# Design review: a nanobody against UPF0102 protein PvtlMGM1_1493

The starting design is a nanobody that sits on the Bacteroidales UPF0102 protein PvtlMGM1_1493 through its CDR1 and CDR2 loops.

Target sequence: MAEHNDFGQWGERVAADFLEQKGYGIMRRNWRFGHRDIDIIAVDRDTLVIAEVKTRAGNTLTEPETAVDSRKMRSLAMAANAFVKKHGIDAPIRFDIIAVTGASGGEYSINHIKDAFTPLPY

Starting design: EVQLVESGGGLVQPGGSLRLSCAASGFLFRFYTMYWVRQAPGKGLEWVSEINSNGSSTKYPQSVRGRFTISRDNAKNTLYLQMNSLRPEDTAVYYCAKALEEPSGELTDSDFDVRGQGTLVTVSS

This is the structural model for those sequences.
Amino acid sequence: MAEHNDFGQWGERVAADFLEQKGYGIMRRNWRFGHRDIDIIAVDRDTLVIAEVKTRAGNTLTEPETAVDSRKMRSLAMAANAFVKKHGIDAPIRFDIIAVTGASGGEYSINHIKDAFTPLPY
Amino acid sequence: EVQLVESGGGLVQPGGSLRLSCAASGFLFRFYTMYWVRQAPGKGLEWVSEINSNGSSTKYPQSVRGRFTISRDNAKNTLYLQMNSLRPEDTAVYYCAKALEEPSGELTDSDFDVRGQGTLVTVSS
């Protein structure tokens, strides 16, 4: 149904706008590497930021905003490494979560969790 | 506002050389793979050079390989194209562009963020 796709797309647009207002440079949205997706790739000064966007209605109470399972963490790390190698980027990488709670056309809030996880180097 | 300003074009005889420049502003230039593309009269866009963010990797199609050299100066936010051994078929408007995706031989407008007016290179006797 179009409304489900619109809700996620709205959340990602809100997150990208939020980062731009904070002075980040948006490089890519919805970047794909094989079956892996990165919601937002941005730059905060000298740091490459891989941002995962979580969009939810205001009545969601069961999962912490910071929750990213180990498979998703590994997938994001692999995609980020591929992006950096492909483009020759020599910068530290930071993984953020941007939680957008609310509804399109209504009230919403943003919780930007910087450095939300660090993929294990192993 | 993203701006890309090309310069350095002109009239040159076959076998001659030109150096094109592209001044970039409004984005973090050093983080982007940059491209030169060209459009010959009555033709579509043709990719002619690629350079990654730190300059460690460059790529060229066979039509210009060995004759064109792309380079960048990240401290000056400037992209360059050295064109040697120019041929009449190199006549085109040349544009610089930023994109994160590498084209696979054929260009589409969605692959490149072309913002400038370009610079005309004419190669004729």

All structures and outcomes here come from computational prediction, and none from laboratory measurement. Numbering runs sequentially along each chain rather than by an antibody scheme.

In CDR1, binder F31 lies in a mostly hydrophobic patch formed by target M27, V43, D46, I89 and A91. Beside it, binder L28 touches target V43, binder Y32 rests on target M27, and binder R30 forms a salt bridge with target D46. Binder T33 hydrogen-bonds to target H87, at the end of a helix.

In CDR2, binder N52 leans on the same histidine, while binder S53 hydrogen-bonds to its backbone. Binder N54 bonds to the backbone of target G88 in the following loop. Each mutant is made from, and compared with, the best design so far, called the template.

## 1. L28V

L28V leaves the modelled interface essentially unchanged. Valine reaches target V43 from CDR1 as leucine does, so the extra length appears unnecessary. Nearby, binder F31 trades its contact with target I89 for one with T47. The starting design remains the template.

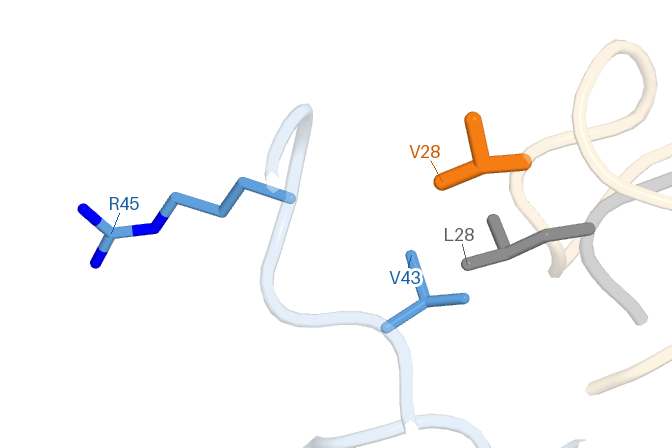
L28V beside target V43 and R45, with the old side chain gray, the new one orange and target residues blue. Throughout, dashed lines are the polar contacts of just the one model drawn; the text goes by what most predictions agree on, which may be fewer bonds.

## 2. N52S

With N52S, the modelled interface improves. Asparagine rests against target H87, whereas serine only grazes H87 and G88, and binder R30 gains a hydrogen bond to the backbone of target R45. A smaller side chain may let CDR2 settle more comfortably. N52S enters the template.

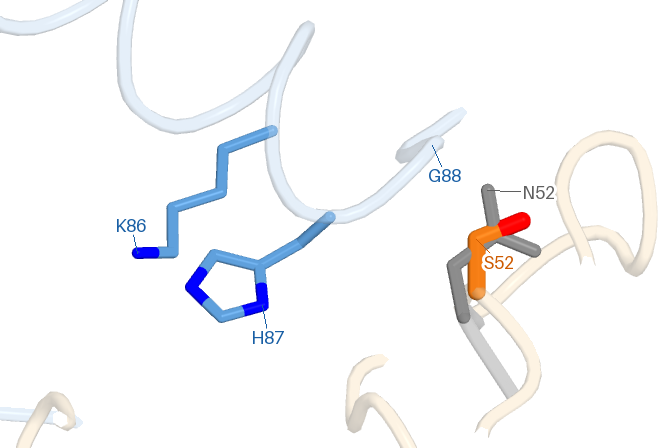
N52S with target K86, H87 and G88.

## 3. S53Y

The modelled interface deteriorates sharply with S53Y. Serine bonds to the backbone of target H87 through both its own backbone and its hydroxyl, but the mutant cannot be placed reliably. Where two main chains approach this closely, an aromatic ring probably lacks room.

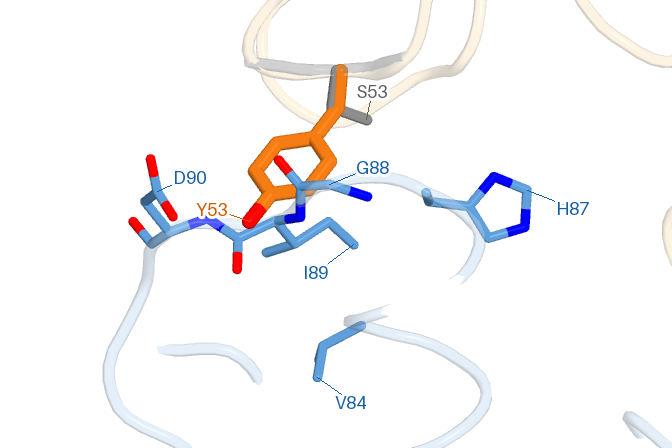
S53Y laid onto the template's pose, with target V84, H87, G88, I89 and D90.

## 4. F31L

F31L makes little difference to the modelled interface. Of the patch under the ring, leucine retains only target V43 and A91. Binder R30 loses its links to target R45 and D46, and binder N54 its bond to target D90. New contacts may compensate: binder R30 and S53 bond to the backbones of target D90 and I89 respectively, and binder E102 meets target R28. The template keeps F31.

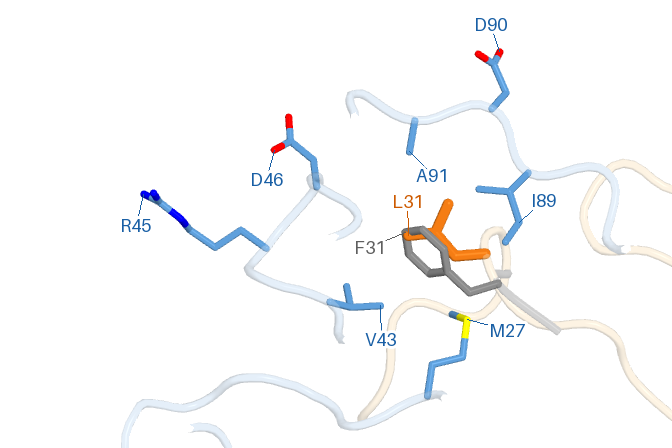
F31L among target M27, V43, R45, D46, I89, D90 and A91.

## 5. N54D

After N54D, the modelled interface deteriorates severely. Asparagine hydrogen-bonds to the backbone of target G88 and to target D90, while the mutant has no dependable placement. Aspartate has a similar shape, but it lacks the amide's hydrogen-bond donor and would bring negative charge close to D90. Either could be responsible.

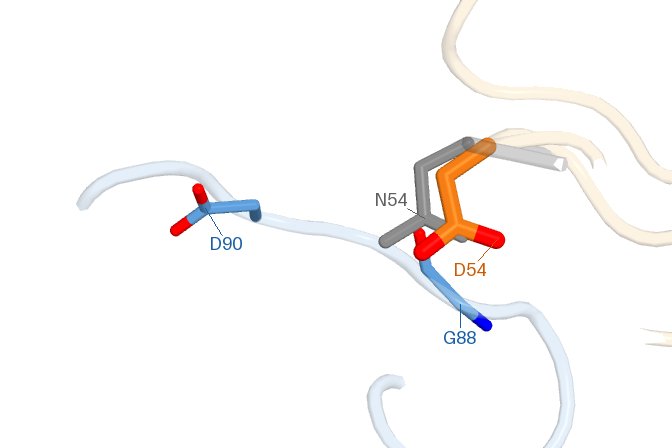
N54D with target G88 and D90.

## 6. R30S

R30S causes the modelled interface to deteriorate greatly. Arginine reaches target D46 and the backbone of R45; with serine, the nanobody's position becomes uncertain. Length and charge probably matter, although F31L sheds these same contacts harmlessly while its arginine finds another partner.

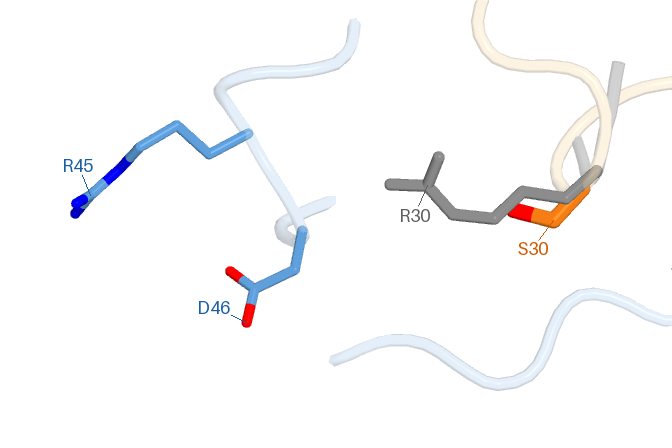
R30S beside target R45 and D46.

## 7. S52D

The modelled interface deteriorates with S52D. Aspartate lies against target G88, which serine only brushes. Binder S53 gains a bond to the backbone of target I89, and binder N54 loses its bond to target D90. Added bulk or charge may unsettle CDR2, and the template keeps serine.

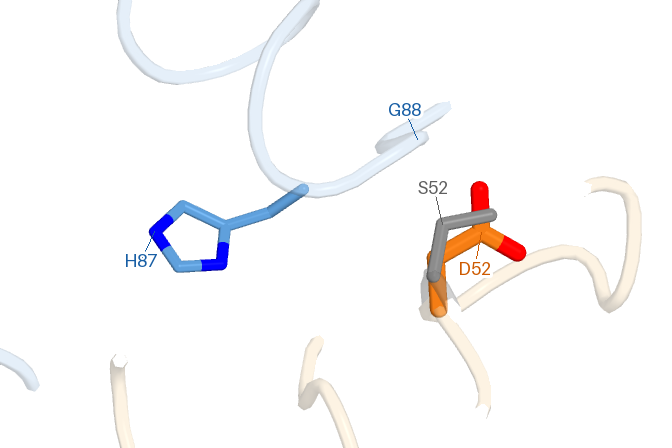
S52D near target H87 and G88.

## 8. S53A

With S53A, the modelled interface improves. The hydroxyl's bond to target H87 disappears, but the bond between backbones survives and alanine now contacts target I89. A methyl group seems a better match for this tight, partly hydrophobic spot. S53A joins N52S in the template.

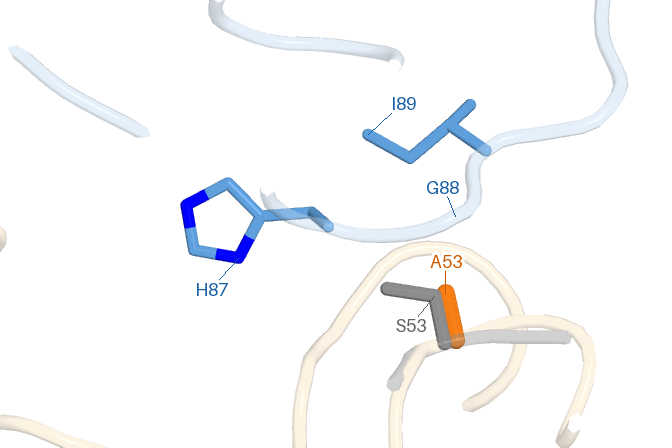
S53A with target H87, G88 and I89.

## 9. N54G

N54G makes the modelled interface deteriorate steeply. The template's asparagine both lies against and hydrogen-bonds to target G88 and D90, and without it no trustworthy pose emerges. Glycine could in principle keep the backbone bond, which suggests that the side chain is needed or that extra flexibility is costly.

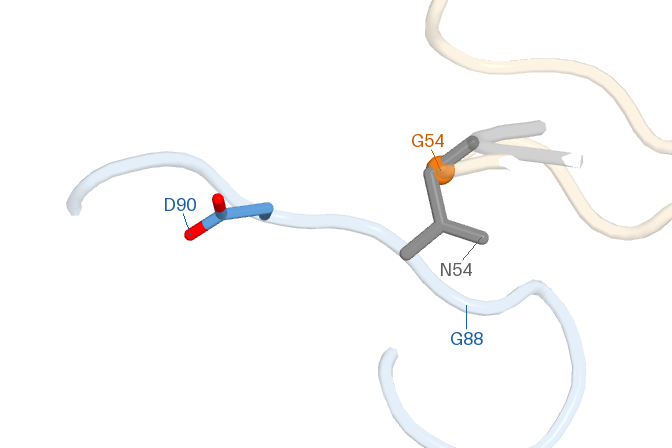
N54G beside target G88 and D90.

## 10. T33A

The modelled interface deteriorates heavily with T33A. Threonine's hydrogen bond to target H87 is gone, and alanine finds no lasting contact. Binder E102 also loses its bond to H87, as does binder R30 to the backbone of target R45. The hydroxyl may help organize the contacts around the histidine.

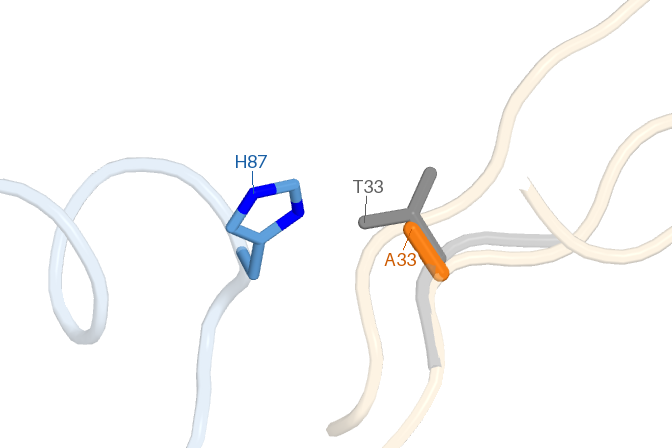
T33A next to target H87.

## 11. S52N

On reverting to asparagine with S52N, the modelled interface deteriorates. The larger side chain presses on target H87 and G88, where serine makes only glancing contact. Together with N52S and S52D, this suggests that leaving room here matters more than adding contact.

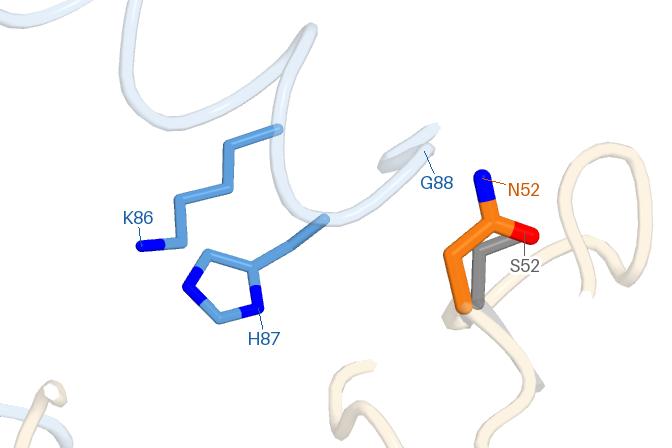
S52N with target K86, H87 and G88.

## 12. R30Y

With R30Y, the modelled interface deteriorates sharply. Tyrosine hydrogen-bonds to target D46 in place of arginine's bond to the backbone of target R45. Binder F31 loses contact with D46, and binder E102 loses its salt bridge to target R28. A rigid, neutral ring seems a poor substitute for a flexible cation beside this aspartate.

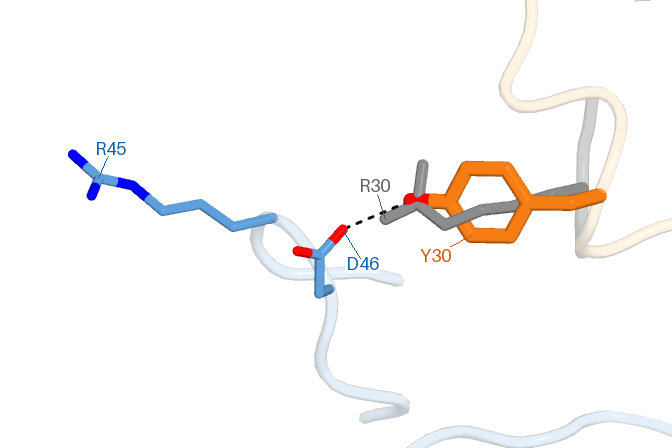
R30Y with target R45 and D46.

## 13. N54K

N54K brings a large deterioration in the modelled interface. Lysine keeps the backbone bond and packing at target G88, but loses the side-chain bond there and all contact with target D90. A charge complementary to D90 apparently cannot replace the short amide's geometry.

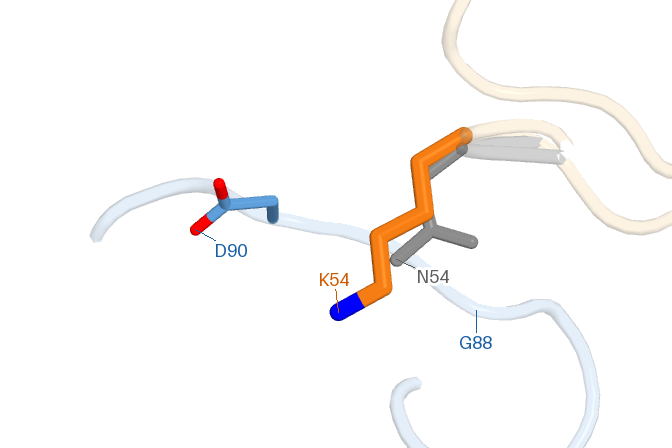
N54K near target G88 and D90.

## 14. F31Y

The modelled interface deteriorates with F31Y. The ring stays on target M27, V43 and I89 but leaves D46, L48 and A91, while binder L28 picks up target G25. The added hydroxyl probably fits poorly in this largely nonpolar patch.

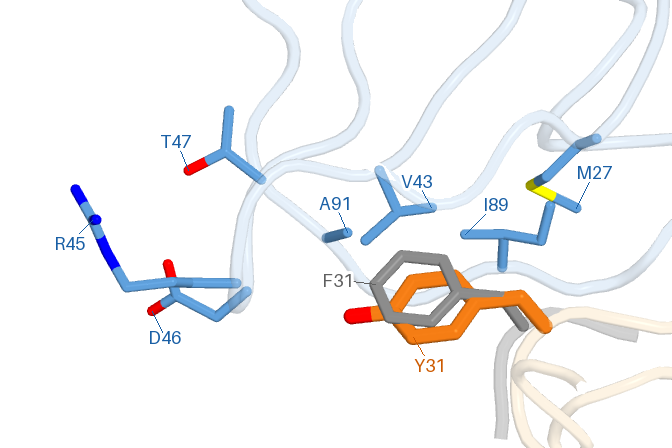
F31Y among target M27, V43, R45, D46, T47, I89 and A91.

## 15. L28K

L28K improves the modelled interface. Lysine preserves leucine's contact with target V43 and adds R45, while binder R30 moves its hydrogen bond from the backbone of target R45 to that of D90. Lysine forms no salt bridge, so its longer reach or this rearrangement may account for the gain. The template takes on L28K.

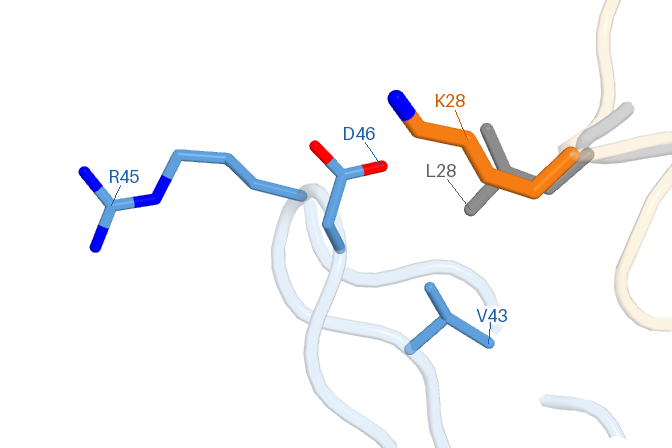
L28K beside target V43, R45 and D46.

## 16. N54Y

After N54Y, the modelled interface deteriorates greatly. Asparagine's bonds to target G88 and D90 give way to a complex too uncertain to interpret. A bulky ring presumably cannot reproduce the amide's fit against this loop.

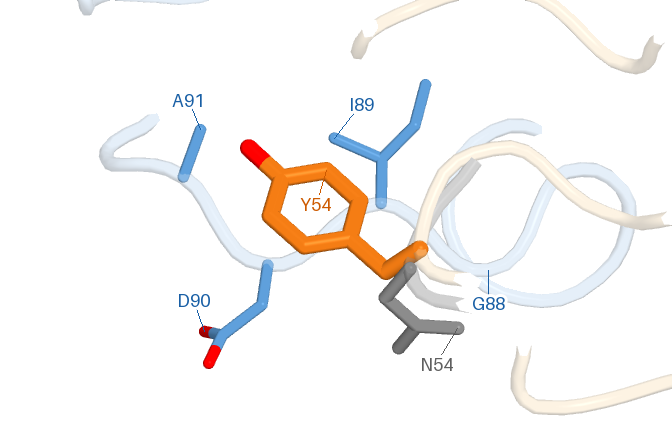
N54Y with target G88, I89, D90 and A91.

## 17. A53L

The modelled interface deteriorates severely with A53L. Alanine tucks against target I89 while its backbone bonds to target H87, but the leucine mutant has no convincing placement. As with tyrosine here, excess size is the likely cause.

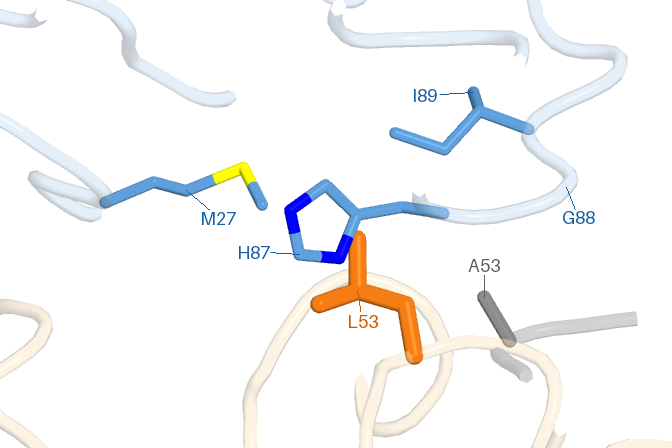
A53L with target M27, H87, G88 and I89.

## The final design and what the target wants

The best design is mutant 15, which carries L28K, N52S and S53A. Its modelled interface is confidently predicted and greatly improved over the start.

Final design: EVQLVESGGGLVQPGGSLRLSCAASGFKFRFYTMYWVRQAPGKGLEWVSEISANGSSTKYPQSVRGRFTISRDNAKNTLYLQMNSLRPEDTAVYYCAKALEEPSGELTDSDFDVRGQGTLVTVSS

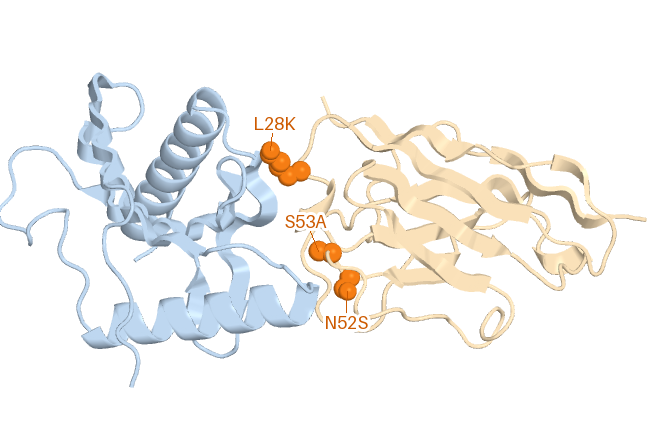
The final complex, with the target pale blue, the binder pale orange and the side chains changed by L28K, N52S and S53A as orange spheres.

The predictions favor a compact CDR2 lying close along target H87 to D90. That means serine at binder position 52, alanine at 53 against target I89, and asparagine at 54 bonding to target G88 and D90. Avoid larger residues at 52 and 53, and preserve N54, where aspartate, glycine, lysine and tyrosine all fare far worse.

In CDR1, they favor a nonpolar side chain at 31 over the patch around target V43 and A91: phenylalanine and leucine perform similarly, while tyrosine does worse. Position 33 appears to need its hydroxyl for target H87, and position 30 suits arginine near target D46 far better than serine or tyrosine. Position 28 is more tolerant, with lysine preferred against target V43 and R45.

CDR3 also contributes in the final model. Binder E102 rests on target W31, forms salt bridges with target R28 and K86, and hydrogen-bonds to H87, while the backbone of binder P103 bonds to target K86. An acidic residue looks well suited to that basic patch, but no mutant tests E102, P103 or the contact between binder Y32 and target M27.